Target, a bacterial VOC family protein: MKLNQVTVTVDNMDAAIAFYERLGMTLIVHTHERYARFELPGGETFSLHLGDRPGTDGPALYFEVENVDTEYDRLRRAGIEFDTEPVTQSWLWREAWFSDPAGNRLCLYRAGENRRFPPWRKKG

Starting binder, a nanobody: QVQLVESGGGLVQAEGSLRLSCLVSGDVLPILAMGWYRQAPGKQREFVARIASTGRTRYADSVRGRFTISKDNSKKTLYLQMGSLQPEDTAVYYCRLDSYYGYWGQGTQVTVSS

Backbone model:
């Protein structure tokens, strides 16, 4: 089983498409102004569905990058407004948070071995 | 448990001013941003203003220049200074806190009479 596709709700499809293309995603499906699907460089897919639900009520979404600080600087220069600077959290993940136009919470992160094998990993 | 408690709402005449406050109680880590939304009867909740943890602010076009969002981290309090109020600003105003989860306050009524 692989978790490699997520769909989020947006309230303005054109603005959302422009935003995610600026992040470096490739639009691969666009149907009736109500649905869009993107491909990420690693082969994961990500979709938008037009709706009225505020994005802030959806799940937080994490996008792994090789270096959070470098990608943060690159995206900031591309016009992305971040909510935080890069911070290394006490759980050993480096994170930088931002939002899409609909309020979906997004995180650039890098955790390395600590994603699956932190020192406090449950045994068994 | 995280709670957001708004205060400062009320009845005010057009062109008047009000200052809303939102007190954050409980431990929330991390705080990514805080903001204000409003909802008039029969309408959808709409964005008003937001302040990111970096201090960067954003405003809806309808309130830019009239409203000012600010925060006091030592008091764990978010503020909305509302000036030049008009009848169309009448709504319930909600505090929003963005963390790993999103949190809403219960709202405070603002009524602007002509």
């Amino acid at each position: 089983m692989k978790l490699n596709q997520v769909t989020v709700t947006v309230d303005n499809m054109d603005a959302a498409i422009a935003f995610y293309e600026r992040l470096g995603m490739t639009l691969i499906v666009h149907t009736h102004e109500r649905y869009a699907r993107f491909e990420l460089p690693g082969g994961e897919t990500f979709s938008l569905h037009l709706g009225d639900r505020p994005g802030t009520d959806g799940p937080a979404l994490y996008f792994e990058v090789e270096n959070v600080d470098t990608e943060y600087d690159r995206l900031r220069r591309a016009g992305i407004e971040f909510d935080t600077e890069p911070v290394t959290q006490s759980w050993l993940w480096r994170e930088a948070w931002f939002s899409d136009p609909a309020g979906n919470r997004l995180c650039l992160y890098r955790a390395g071995e600590n994603r699956r094998f932190p020192p406090w990993r449950k045994k068994g | 448990q995280v709670q957001l408690v708004e205060s400062g709402g009320g009845l005010v005449q057009a062109e008047g001013s009000l200052r809303l406050s939102c007190l954050v109680s409980g431990d929330v880590l991390p705080i990514l941003a805080m903001g204000w939304y409003r909802q008039a009867p029969g309408k959808q909740r709409e964005f008003v203003a937001r302040i990111a943890s970096t201090g960067r602010t954003r405003y809806a076009d309808s309130v830019r220049g009239r409203f000012t969002i600010s925060k006091d981290n030592s008091k764990k309090t978010l503020y909305l200074q509302m000036g030049s109020l008009q009848p169309e600003d009448t709504a319930v105003y909600y505090c929003r806190l963005d963390s790993y989860y999103g949190y809403w306050g219960q709202g405070t009524q603002v009524t602007v009479s002509s």

The site combines acidic loop residues (D57, E81, D83), an aromatic patch (W91, W97) and R105 on a strand. The binder's CDR2 lies against D83, while CDR3 reaches from D57 to the tryptophans. Numbering is sequential along each chain, not by antibody convention. Structures and outcomes alike are computed, not measured, with each effect drawn from comparing modelled interfaces. Every step swaps binder residues in the incumbent, the best design so far.

## Step 1: across the three loops

A33D, R50I and Y101F together make predicted affinity far lower, leaving no reliable pose. The binder's A33 and Y101 have little target contact, but R50 forms a salt bridge with the target's D83 and a hydrogen bond to the target's S99. Isoleucine can supply neither, a plausible cause.

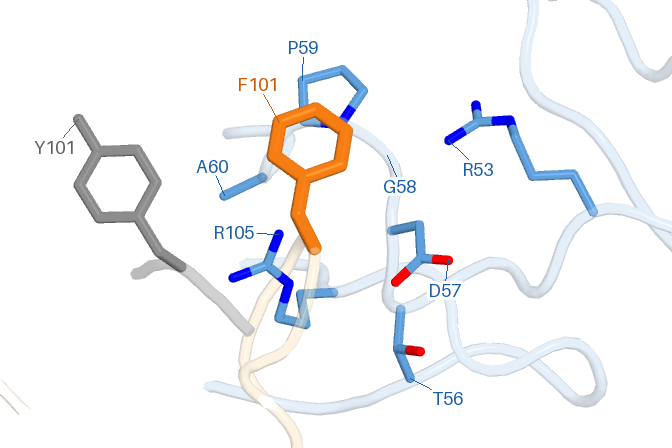
Y101F laid onto the earlier pose near target T56, D57 and R105, with the old side chain gray, the new orange and the target blue. Only one of the repeated predictions is pictured each time, with dashes for its possible hydrogen bonds; the text follows the consensus of the predictions, so the two can differ.

## Step 2: arginine and two tyrosines

With R50N, Y100L and Y101Q, the design is predicted to bind much worse and has no dependable pose. Asparagine lacks the charge that pairs with target D83. Leucine removes a ring that packs on target W91 and W97 and a hydroxyl that bonds to E95. Either loss could matter.

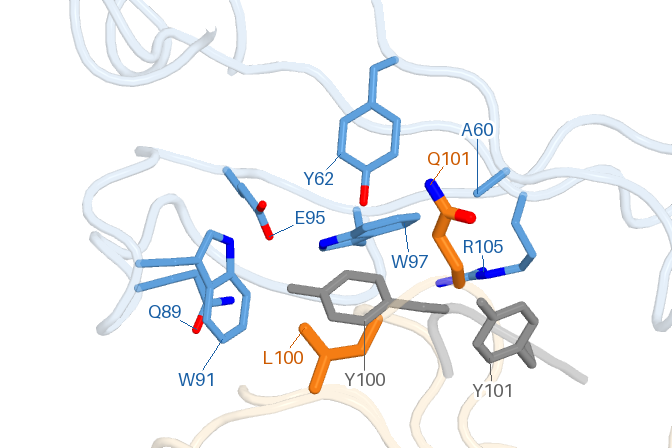
Y100L and Y101Q near target W91, E95, W97 and R105.

## Step 3: one swap per loop

The set L32I, S53Q and G102N is predicted to be beneficial and becomes the incumbent. I32 keeps leucine's contact with target W97 and adds D83. Q53 retains the backbone-to-backbone bond with D83, though serine's additional bond goes, as does R50's bond to target S99. N102 hydrogen-bonds to target D57 and R105, where glycine hardly made contact. An amide both donates and accepts bonds, suiting this mixed-charge spot, but the credit is shared.

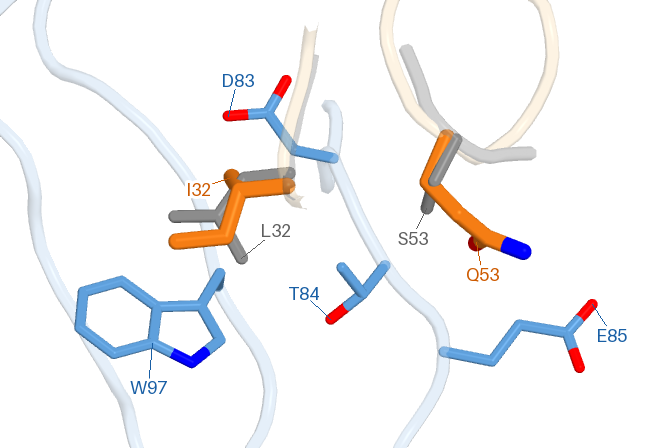
L32I and S53Q near target D83, T84 and W97.

## Step 4: CDR2 charges

R50Q, R56E and Y100L are predicted to be strongly deleterious, and no pose is trustworthy. In the incumbent, R50 pairs with target D83 and R56 with E81. Removing one positive charge and reversing the other probably sets CDR2 against the acidic loop.

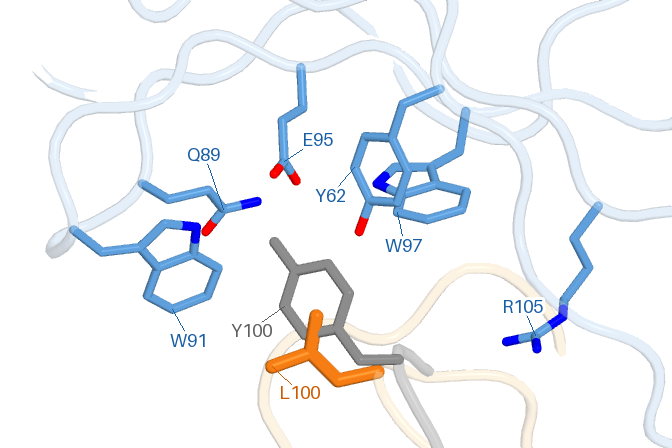
Y100L laid onto the earlier pose near target Y62, W91, E95 and W97.

## Step 5: two glycines and a ring

Predicted affinity is far lower after P30G, I32F and N102G, with placement uncertain. Glycine gives up P30's rigid contact with target W91 and N102's bonds to D57 and R105. Phenylalanine may also be too bulky for I32's place against D83 and W97.

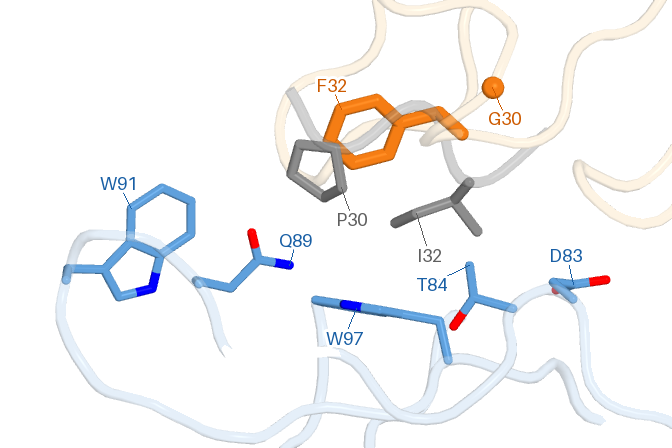
I32F and P30G laid onto the earlier pose near target D83, W91 and W97.

## Step 6: three aromatics

The variant with R50Y, R96W and Y100F is predicted to bind far worse, without a convincing pose. The first two swaps remove salt bridges to target D83 and D57, which neutral rings cannot replace. The third deletes the tyrosine hydroxyl beside W91 and E95.

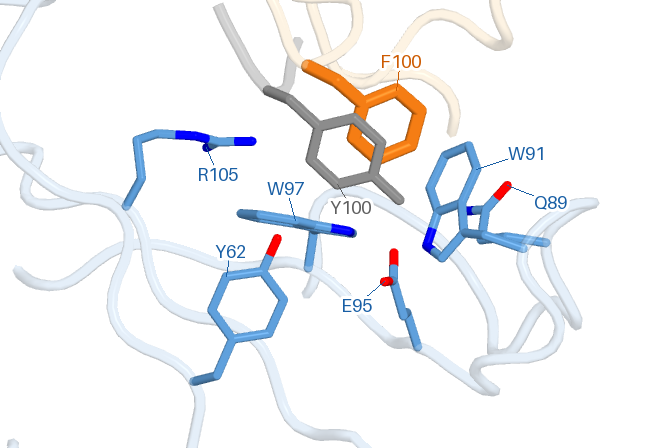
Y100F near target W91, E95 and W97.

## Step 7: positions 50, 99 and 102

R50L, S99Y and N102S sharply lower predicted affinity and leave the pose unresolved. The bridge to target D83 is again removed. The binder's S99 bonds to target R105 through its backbone, so tyrosine adds bulk without obvious benefit, while serine at 102 may be too short to span D57 and R105.

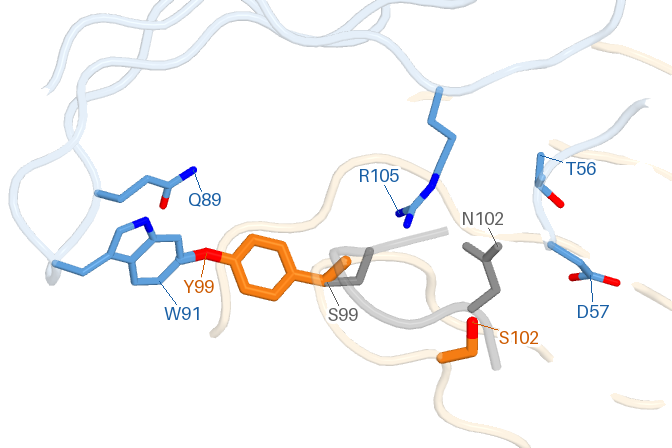
S99Y and N102S near target D57, W91 and R105.

## Step 8: within CDR2

Pairing R50H with Q53N is predicted to be highly deleterious, with no credible pose. Q53 holds target D83 by its backbone, which asparagine could also do. Histidine, however, is shorter than arginine and mostly uncharged. The lost salt bridge is the likelier cause, although R50 is never swapped alone.

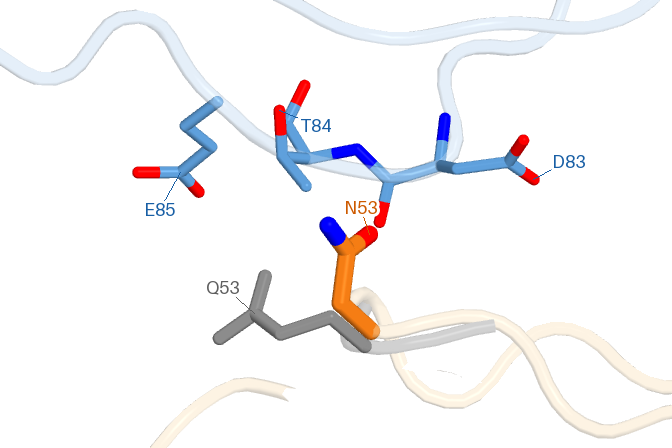
Q53N laid onto the earlier pose near target D83, T84 and E85.

## Step 9: CDR2 and position 102

T54N, R58Y and N102W give lower predicted affinity. N54 gains a bond to the backbone of target F82 but stops packing on T84, and Y58 gives up a salt bridge with E81. W102 spreads over target T56 to P59 and bonds to T56's backbone, yet loses the bonds to D57 and R105. Broader contact apparently does not repay these losses.

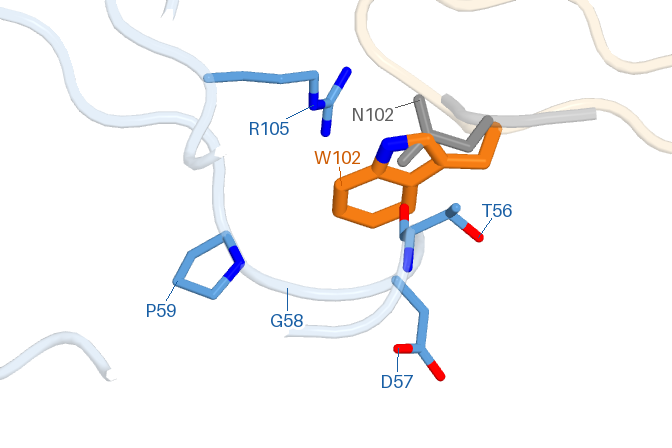
N102W near target T56, D57, P59 and R105.

## Step 10: positions 29 and 54

With L29F and T54I, predicted affinity is higher, and both are carried forward. F29 rests on target W91, which leucine only grazed. I54 keeps the backbone bond to D83 and extends its packing from T84 to D83 and E85. Elsewhere, the binder's W104 loses a bond to target D57, and R96 no longer sits near the like-charged R105. Added nonpolar contact plausibly explains the gain.

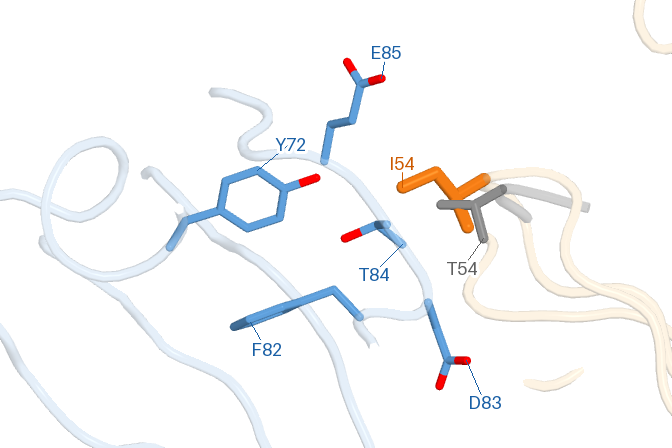
T54I near target D83, T84 and E85.

## Step 11: beside the tryptophans

F29Y, Y100V and Y101I yield a design predicted to bind better, the new incumbent. Y29 stays on target W91. V100 leaves W91 but keeps W97 and the backbone bond to R105, and position 101 remains peripheral. The contacts do not explain the gain. They do show that position 100 needs no ring here, which suggests Y100L need not have caused the earlier losses.

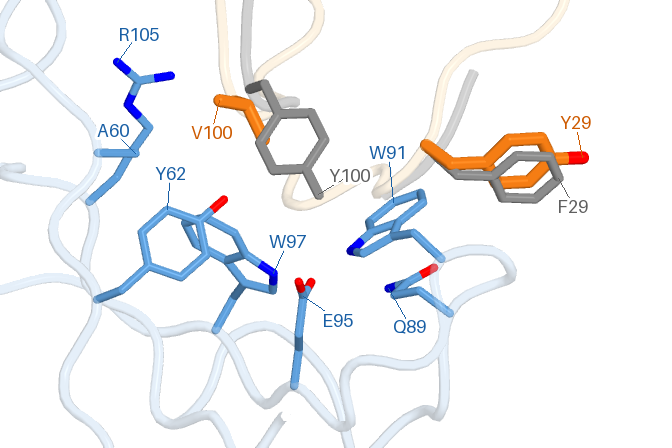
Y100V and F29Y near target W91, W97 and R105.

## Step 12: positions 29, 30 and 101

The combination Y29L, P30R and I101Y is predicted to be neutral, so the incumbent stays. L29 still touches target W91, and Y101 scarcely meets R105. R30 preserves proline's packing on W91 and W97 and adds a salt bridge to E95. That bridge brings no net gain, perhaps because the smaller residue at 29 or the loss of proline's rigidity offsets it.

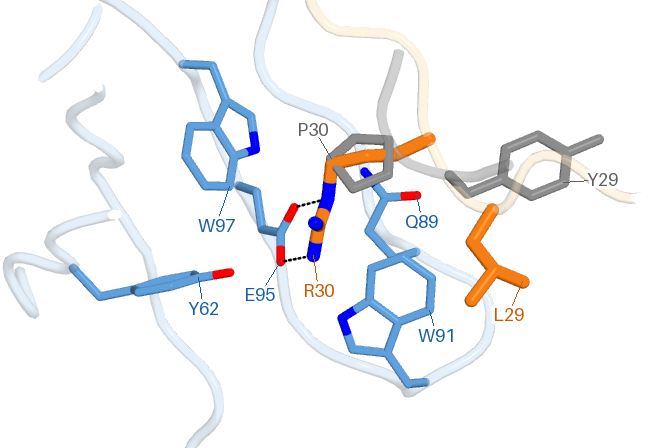
P30R and Y29L near target W91, E95 and W97.

## Step 13: two isoleucines

I32Y with I54Q makes predicted affinity much lower, and no pose holds up. The incumbent's isoleucines pack on target D83 from two loops, with I32 also on W97 and I54 on T84 and E85. A large ring and a flexible polar chain may both fit these places poorly.

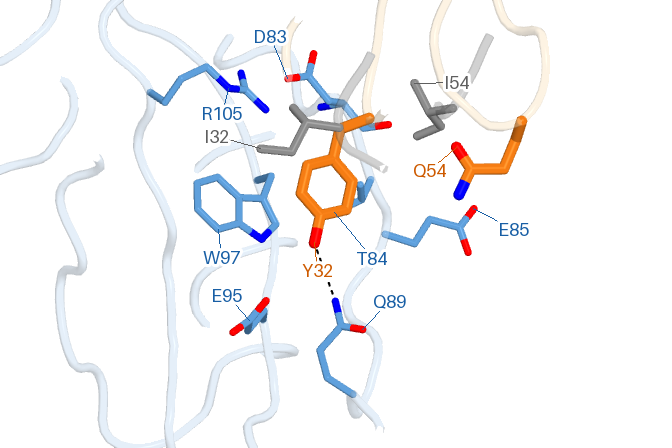
I32Y and I54Q near target D83, T84, E85 and W97.

## Step 14: positions 30, 54 and 56

P30M, I54Y and R56Y are predicted to be severely deleterious, leaving the binder without a firm placement. In the incumbent, R56 bridges target E81 and D83 and bonds to the backbone of F82, a network tyrosine cannot reproduce. The other swaps may disturb packing on the target's tryptophans and on D83 to E85.

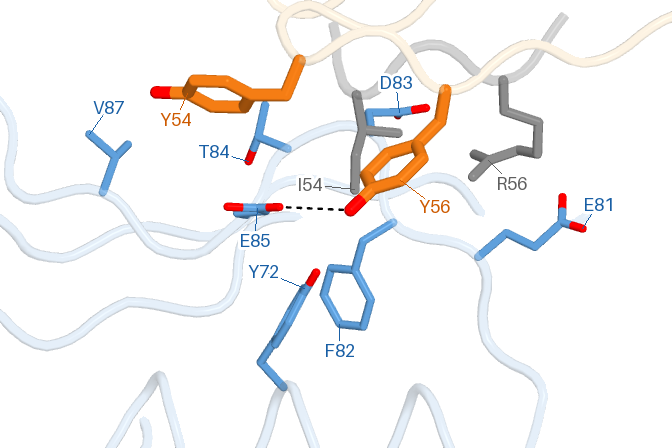
I54Y and R56Y near target E81, F82, D83 and E85.

## Step 15: positions 31, 96 and 99

After I31T, R96L and S99G, the design is predicted to bind worse. G99 keeps the backbone bond to target R105, and T31 loses only a marginal touch on T84, though the binder's P30 also slips off W97. The clearest change is at 96, where leucine forfeits arginine's salt bridge to target D57 and hydrogen bonds to T56.

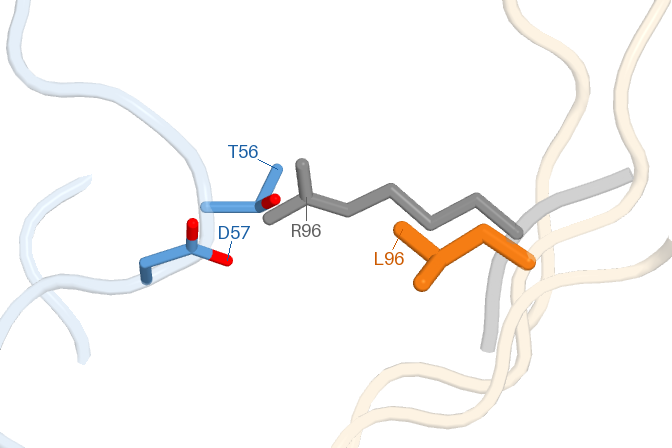
R96L near target T56 and D57.

## Step 16: positions 32 and 102

I32F and N102H leave predicted affinity far lower. F32 keeps target D83 and W97 and now reaches R105. H102 retains the bond to the backbone of target T56 but merely packs on R105, where asparagine bonded. The binder's R96 also loses its bridge to D57 and its bond to T56's backbone, suggesting that the bulkier rings unsettle this polar cluster.

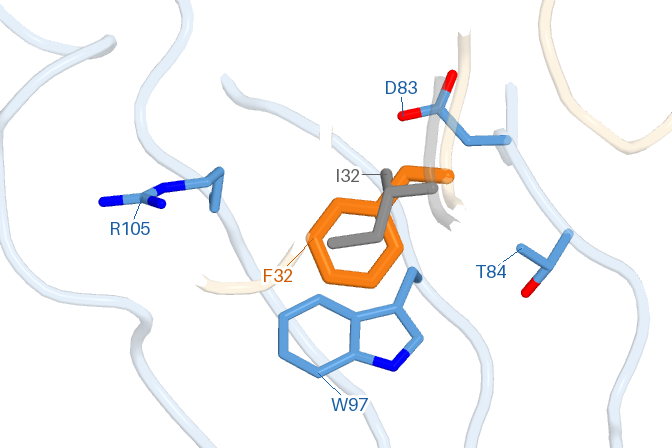
I32F near target D83, W97 and R105.

## The resulting design

The best design overall comes from step 11: QVQLVESGGGLVQAEGSLRLSCLVSGDVYPIIAMGWYRQAPGKQREFVARIAQIGRTRYADSVRGRFTISKDNSKKTLYLQMGSLQPEDTAVYYCRLDSVINYWGQGTQVTVSS

It carries L29Y, L32I, S53Q, T54I, Y100V, Y101I and G102N, has a confidently modelled interface and is predicted to bind far better than the start.

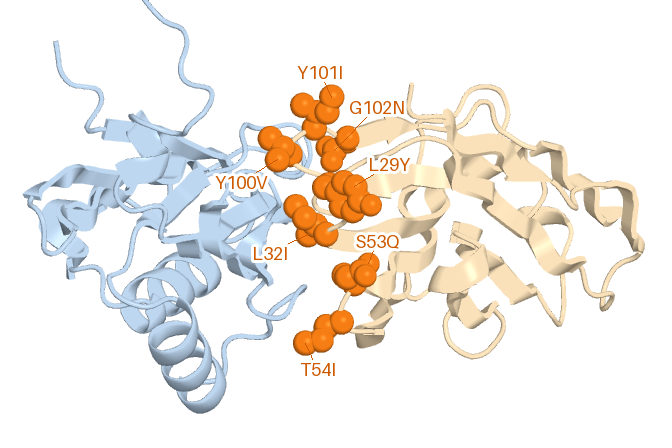
The final complex, target pale blue and binder pale orange, with side chains that differ from the start as orange spheres.

Because swaps come in groups, the preferences at single positions remain inferences. The predictions favor arginines facing the target's acids: R50 at D83, R56 at E81 and D83, and R96 at D57. They also favor backbone bonds from binder positions 53 and 54 to D83, and from 99 and 100 to R105, with asparagine at 102 linking target T56 and R105.

For packing, they favor isoleucine at 32 and 54, and Y29, P30 and V100 against the target's tryptophans, though 29, 30, 100 and 101 tolerate some variety. They disfavor removing those arginines or placing rings at 32 and 102, even where the rings add contact.